The starting design is a 68-residue minibinder that lays two helices, and the loop between them, against an HTH cro/C1-type domain-containing protein from Morganellaceae.

Target sequence: MQLSGIYGCSTKPEHVHRHAIPNVKLIRKNFGMKQSEFAEMVGVSIRLVQSWEQNQRIPSGVALKMLFLIEKNPNIVDTLRSI

Starting binder: EDELVRLFIDLFRDSPREANEDNRDEPLQFLRQLRRFARVYRRTFVRSERTRRRLARLLDEIDRFLDQ

Structure prediction before any mutation:
Amino acid sequence: MQLSGIYGCSTKPEHVHRHAIPNVKLIRKNFGMKQSEFAEMVGVSIRLVQSWEQNQRIPSGVALKMLFLIEKNPNIVDTLRSI
Amino acid sequence: EDELVRLFIDLFRDSPREANEDNRDEPLQFLRQLRRFARVYRRTFVRSERTRRRLARLLDEIDRFLDQ
């Protein structure tokens, strides 16, 4: 392909899940949360949190976006917990 | 402020309304948590009146959905 090799690399950097995949265990432990507390905060099942931390599943879809929000805005999380 | 507001809007748009493998037991659990985050953000961290109004509209939409 004429420009596939050149331009194809630019489409690959749009694979957000590889660059934006949060370290779920690190995020949770940085907040000092149990898996059950973290699952409740994120709004997902504890089984999903466990599967992420055991590397059985990769965060995707809306859950990934929520993890991004939490990782980038710890002040919101801290405030939410203090109320 | 504008980028985070866009993220809240995207999260609402994409939030599951029905059971799926990620929310199995409470299909609206995610949306309830999104509401809590948006309320805290708007109340505590937003200083622009324009942004406060955008978030108020979003929260009104979330409330209407959750109250149906």
């Amino acid at each position: 392909m004429q420009l596939s090799g050149i331009y194809g690399c630019s489409t690959k950097p749009e694979h957000v899940h590889r660059h934006a995949i949060p370290n779920v265990k690190l995020i949770r432990k940085n907040f000092g949360m149990k898996q059950s507390e973290f699952a409740e905060m994120v709004g997902v099942s504890i089984r999903l949190v466990q599967s992420w931390e055991q590397n059985q599943r990769i965060p995707s879809g809306v859950a990934l976006k929520m993890l991004f929000l939490i990782e980038k805005n710890p002040n919101i999380v801290d405030t939410l917990r203090s109320i | 402020e504008d980028e985070l507001v866009r993220l809240f809007i995207d999260l609402f748009r994409d939030s599951p309304r029905e059971a799926n493998e990620d929310n199995r037991d409470e299909p609206l659990q995610f949306l309830r948590q999104l509401r809590r985050f948006a309320r805290v953000y708007r109340r505590t961290f937003v200083r622009s009146e324009r942004t406060r109004r955008r978030l108020a509209r979003l929260l009104d939409e979330i409330d209407r959905f959750l109250d149906q």

On binder helix 1, L4, L7, F8 and L11 cover target V62, K65, M66 and L69, while D14 forms a salt bridge with target K65. The binder loop holds target S45, L48 and R57 through D22. On helix 2, binder F30 meets target G43, V62 and M66, and binder F37 sits in a hydrophobic pocket of target M41, L69, I70, I76, V77 and L80. All structures and outcomes here come from prediction, with nothing measured in a laboratory.

Round 1 makes the binder substitutions F8E, P16G and V40I. F8 rests on target L69, P16 grazes target V62, and V40 lies against target I76, T79 and L80. The modelled interaction gets much weaker, and no reliable pose emerges. Placing a charge against leucine is a plausible cause, though the other substitutions may contribute.

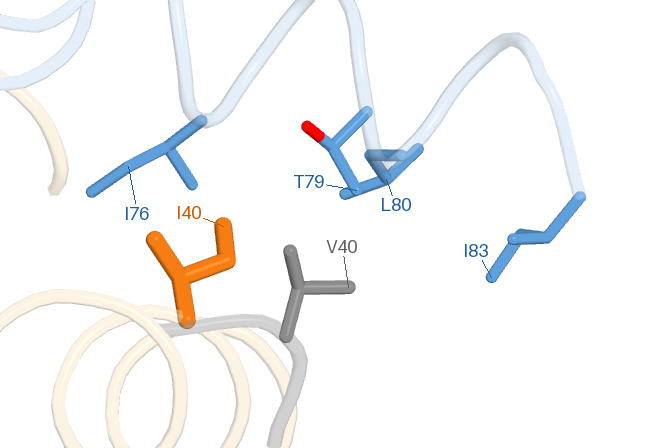
V40I laid onto the earlier pose, with the old side chain gray, the new one orange, and target I76, T79 and L80 blue. Dashes in these pictures mark polar contacts in a single prediction; the text goes by what most predictions agree on, which may be fewer bonds.

Round 2 tries L7Y, D10Y and Q29Y on the starting design. L7 touches target L69, D10 brushes target K65, and Q29 meets target G43. The set is predicted to destabilize the complex. Y7 hydrogen-bonds to the backbone of target K65 and Y29 reaches target V44, but binder L4 leaves target L69. The bulky rings may disturb how helix 1 sits.

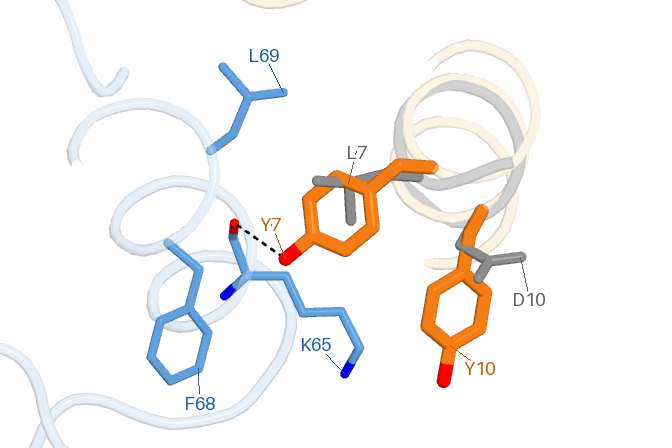
L7Y and D10Y beside target K65, F68 and L69.

Round 3 pairs D10I, at the edge of target K65, with F30Y, where the ring contacts target G43, V62 and M66. The modelled interaction weakens. I10 now leans on target K65, but Y30 loses target G43, and binder Q33 loses target E40, V42 and G43. The added hydroxyl may fit this nonpolar patch poorly.

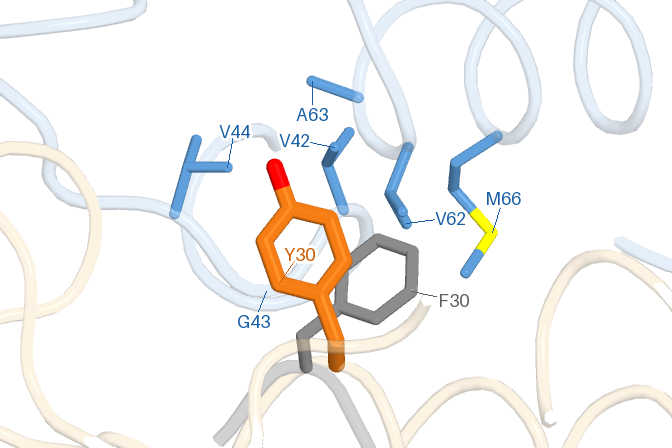
F30Y with target G43, V62 and M66.

Round 4 combines F30L, on that same patch, with F65A, at a binder helix 3 position without steady target contact. The modelled interaction gets stronger, making this design the incumbent, the one later rounds build on. L30 keeps the ring's partners, and binder L11 gains target L69, although binder L4 and Q33 shed contacts. Leucine may fit more comfortably, but its effect cannot be separated from that of F65A.

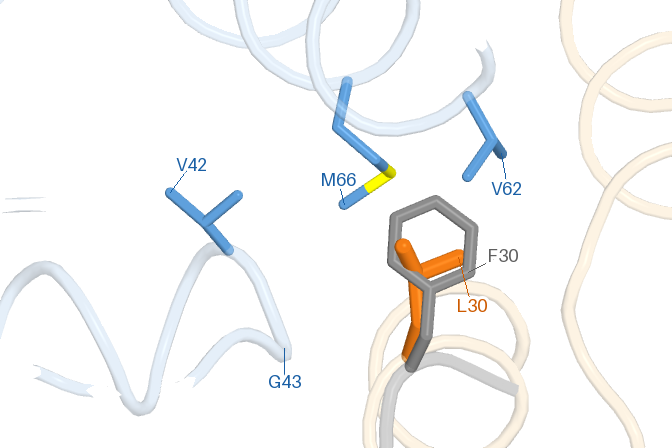
F30L among target V42, G43, V62 and M66.

Round 5 introduces D22E, Q29R and F37K. D22 hydrogen-bonds to target S45 and pairs with target R57, Q29 touches target G43, and F37 fills the pocket. The prediction is a sharply destabilized complex with no dependable pose. Burying a charged lysine among hydrophobic side chains is the likeliest problem.

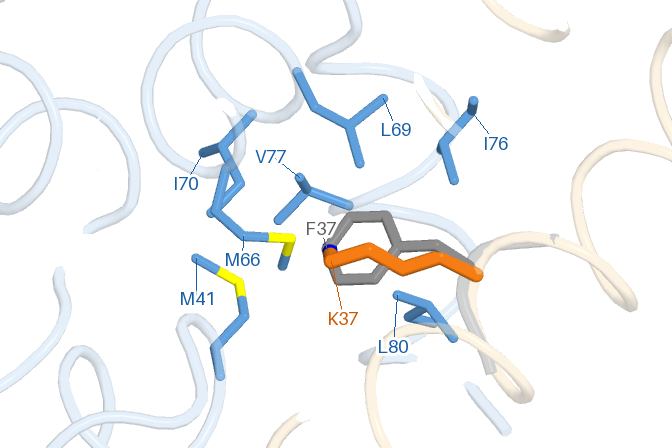
F37K laid onto the earlier pose, with target M41, L69, I76 and L80.

Round 6 tests S15A, Q29A and T44Q. S15 and T44 only skim target V62 and T79, respectively, while Q29 rests on target G43. Together they are predicted to stabilize the complex, and all three join the incumbent. Their own contacts are unchanged, but binder L30 gains a backbone hydrogen bond with target G43. A smaller neighbour may let the backbones approach, outweighing the renewed closeness of binder R13 to the like-charged target K65.

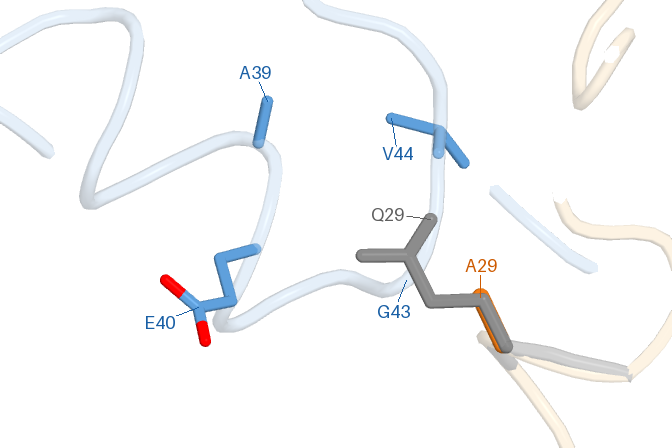
Q29A near target E40, G43 and V44.

Round 7 makes P16A and Q44I, at positions that graze target V62 and T79, respectively. The modelled interaction is weaker than the incumbent's. Neither new residue holds a steady contact, and binder D22 loses its hydrogen bonds to target S45, although binder Q33 gains one to target E40. Proline's rigidity may have helped position the loop.

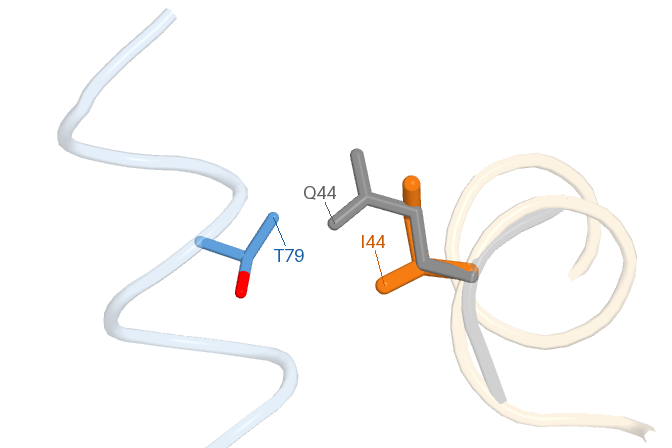
Q44I with target T79.

Round 8 brings D14E, L30E and Q33A. D14 contacts target V62 and K65, L30 covers target G43, V62 and M66, and Q33 meets target E40 and M41. A large destabilization is predicted. E14 keeps the salt bridge and A33 shifts to target V42, while E30 loses target M66 and the backbone bond to target G43. A carboxylate probably suits this greasy surface badly.

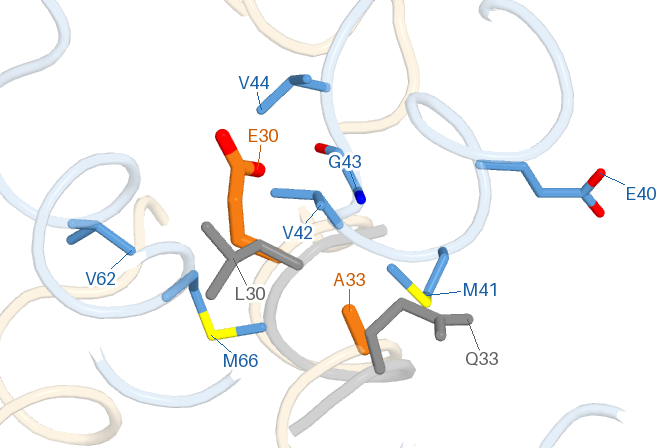
L30E and Q33A with target E40, M41, V42, G43, V62 and M66.

Round 9 applies D22M, R36M and F37Y to the loop's link with target S45 and R57, a contact with target L80, and the pocket residue, respectively. The modelled interaction becomes far weaker, and the binder cannot be placed with confidence. Methionine cannot form the salt bridge, and tyrosine would bring a hydroxyl into the pocket, so either could be responsible.

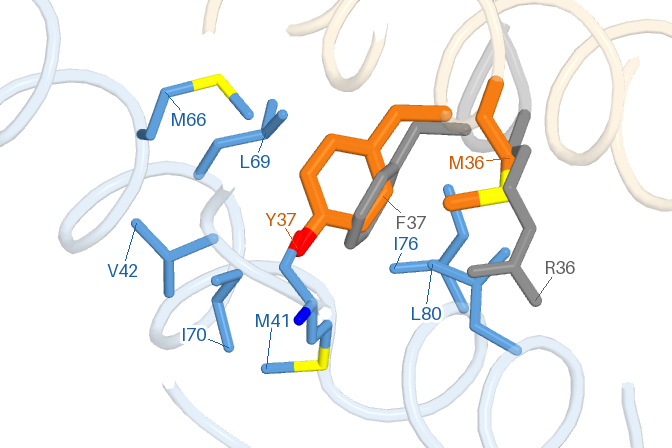
F37Y and R36M with target M41, M66, I76 and L80.

In round 10, N23F and Q44P replace residues that lightly touch target S45 and T79. The pair is predicted to destabilize the complex severely, leaving no trustworthy pose. Such faint contacts explain little, but proline may disrupt helix 2.

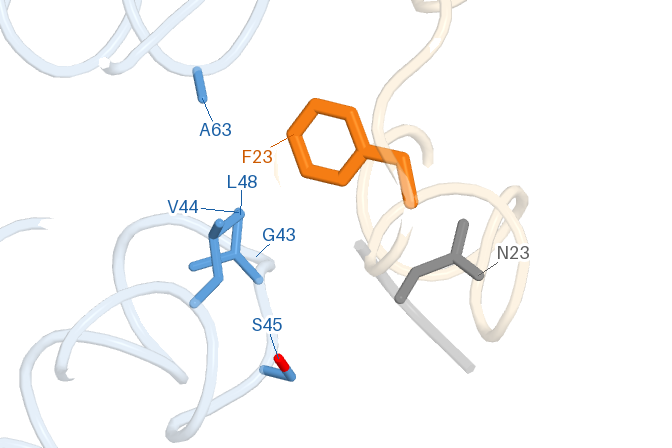
N23F near target V44, S45 and L48.

Round 11 joins D10Y, on the fringe of target K65, to L30I, on the patch formed by target G43, V62 and M66. The modelled interaction weakens greatly. The pose shifts: I30 trades target G43 for V44 and A63, Y10 has no steady partner, and binder L11 leaves target M66. Isoleucine branches close to the backbone, which may hinder the approach that leucine allows.

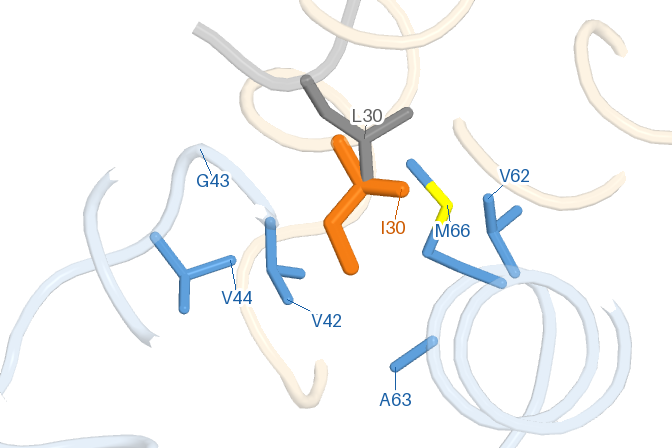
L30I with target G43, V44, V62, A63 and M66.

Round 12 tries Q33R and V40I. Q33 lies on target E40 and M41, and binder V40 on target I76, T79 and L80. The complex is predicted to be much less stable, with no reliable pose. V40I also appeared in round 1, hinting that space there is tight, though neither round isolates it.

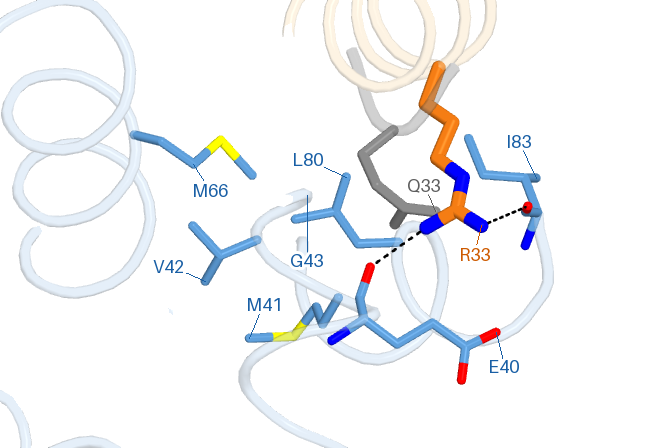
Q33R beside target E40, M41 and V42.

Round 13 makes L30A, F37Y and F45H along helix 2. L30 covers the patch around target V62, F37 occupies the pocket, and F45 touches target N75 and I76. The modelled interaction gets far weaker and the pose is unresolved. Each substitution shrinks a hydrophobic side chain or makes it more polar, so the costs probably accumulate.

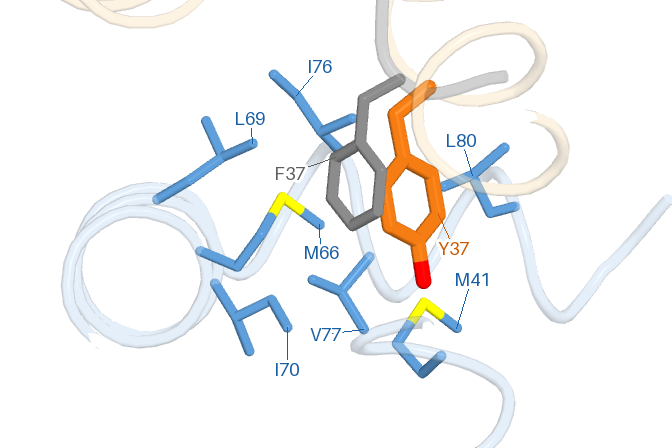
F37Y laid onto the earlier pose, among target M41, L69, I70, I76 and L80.

Round 14 combines L11I, L30E and F37L. L11 rests on target K65 and M66, and both L30 and the pocket residue F37 also touch that methionine. The set is predicted to destabilize the complex greatly. I11 adds target L69, but E30 loses target M66, and L37 reaches only target I76 and L80. Leucine seems too small for the pocket, although the charge at position 30 may share the blame.

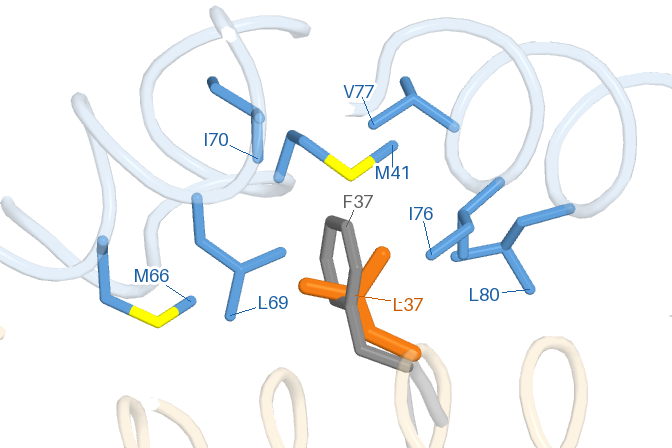
F37L with target M41, M66, I76 and L80.

Round 15 pairs L11E, where leucine meets target K65 and M66, with N23P, where asparagine skims target S45. The modelled interaction is much weaker, and no dependable pose results. Despite the nearby lysine, glutamate probably cannot replace leucine's nonpolar packing, and proline may distort the loop.

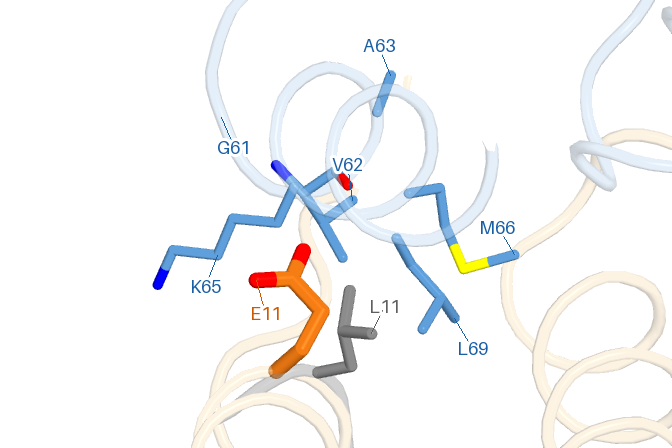
L11E laid onto the earlier pose, near target V62, K65, M66 and L69.

Round 16 tests D10E and R36G. D10 brushes target K65, and R36 lies against target L80. The predicted complex is strongly destabilized. Neither new residue keeps a steady contact, and binder L30 loses its backbone bond to target G43. Glycine removes side-chain packing and may also loosen helix 2.

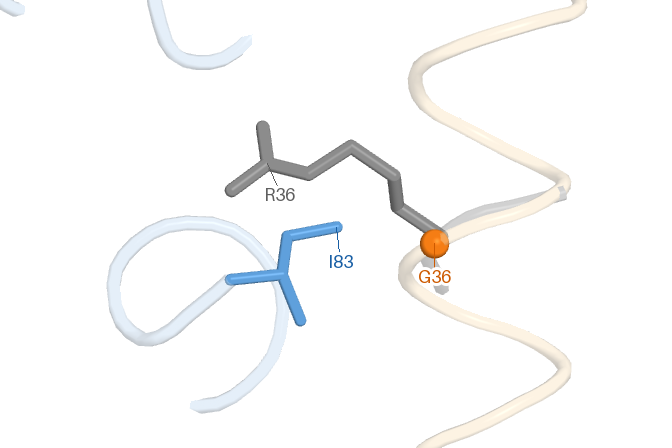
R36G with target I83, the old binder laid onto the new pose.

The best design overall is the incumbent from round 6, carrying S15A, Q29A, F30L, T44Q and F65A. Its interface is confidently modelled, and its predicted interaction is stronger than the starting design's.

Final binder: EDELVRLFIDLFRDAPREANEDNRDEPLALLRQLRRFARVYRRQFVRSERTRRRLARLLDEIDRALDQ

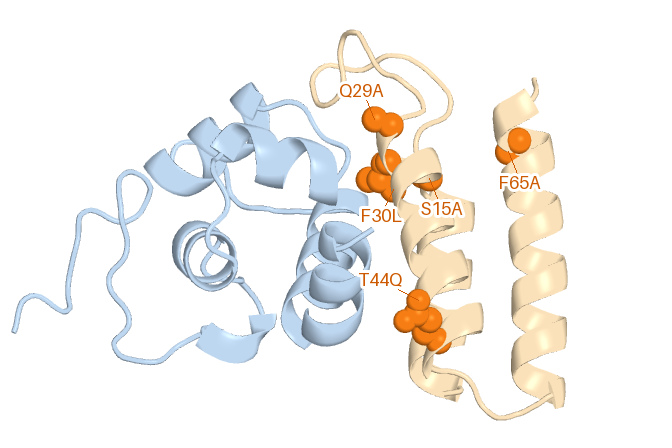
The whole final complex, with the target pale blue, the binder pale orange, and side chains that differ from the start as orange spheres.

The predictions favor a closely fitted hydrophobic face, though every preference is inferred from grouped substitutions. On the binder, that means phenylalanine at 37 for the pocket, leucine at 30 against target G43, V62 and M66, valine at 40, and nonpolar side chains at 8, 11 and 45. Around this core, they favor a small residue at 29, R36 against target L80, and the acidic D14 and D22 facing target K65 and R57. They disfavor charges or hydroxyls in the core, a smaller side chain at 37, isoleucine at 30 or 40, and glycine or proline in helix 2.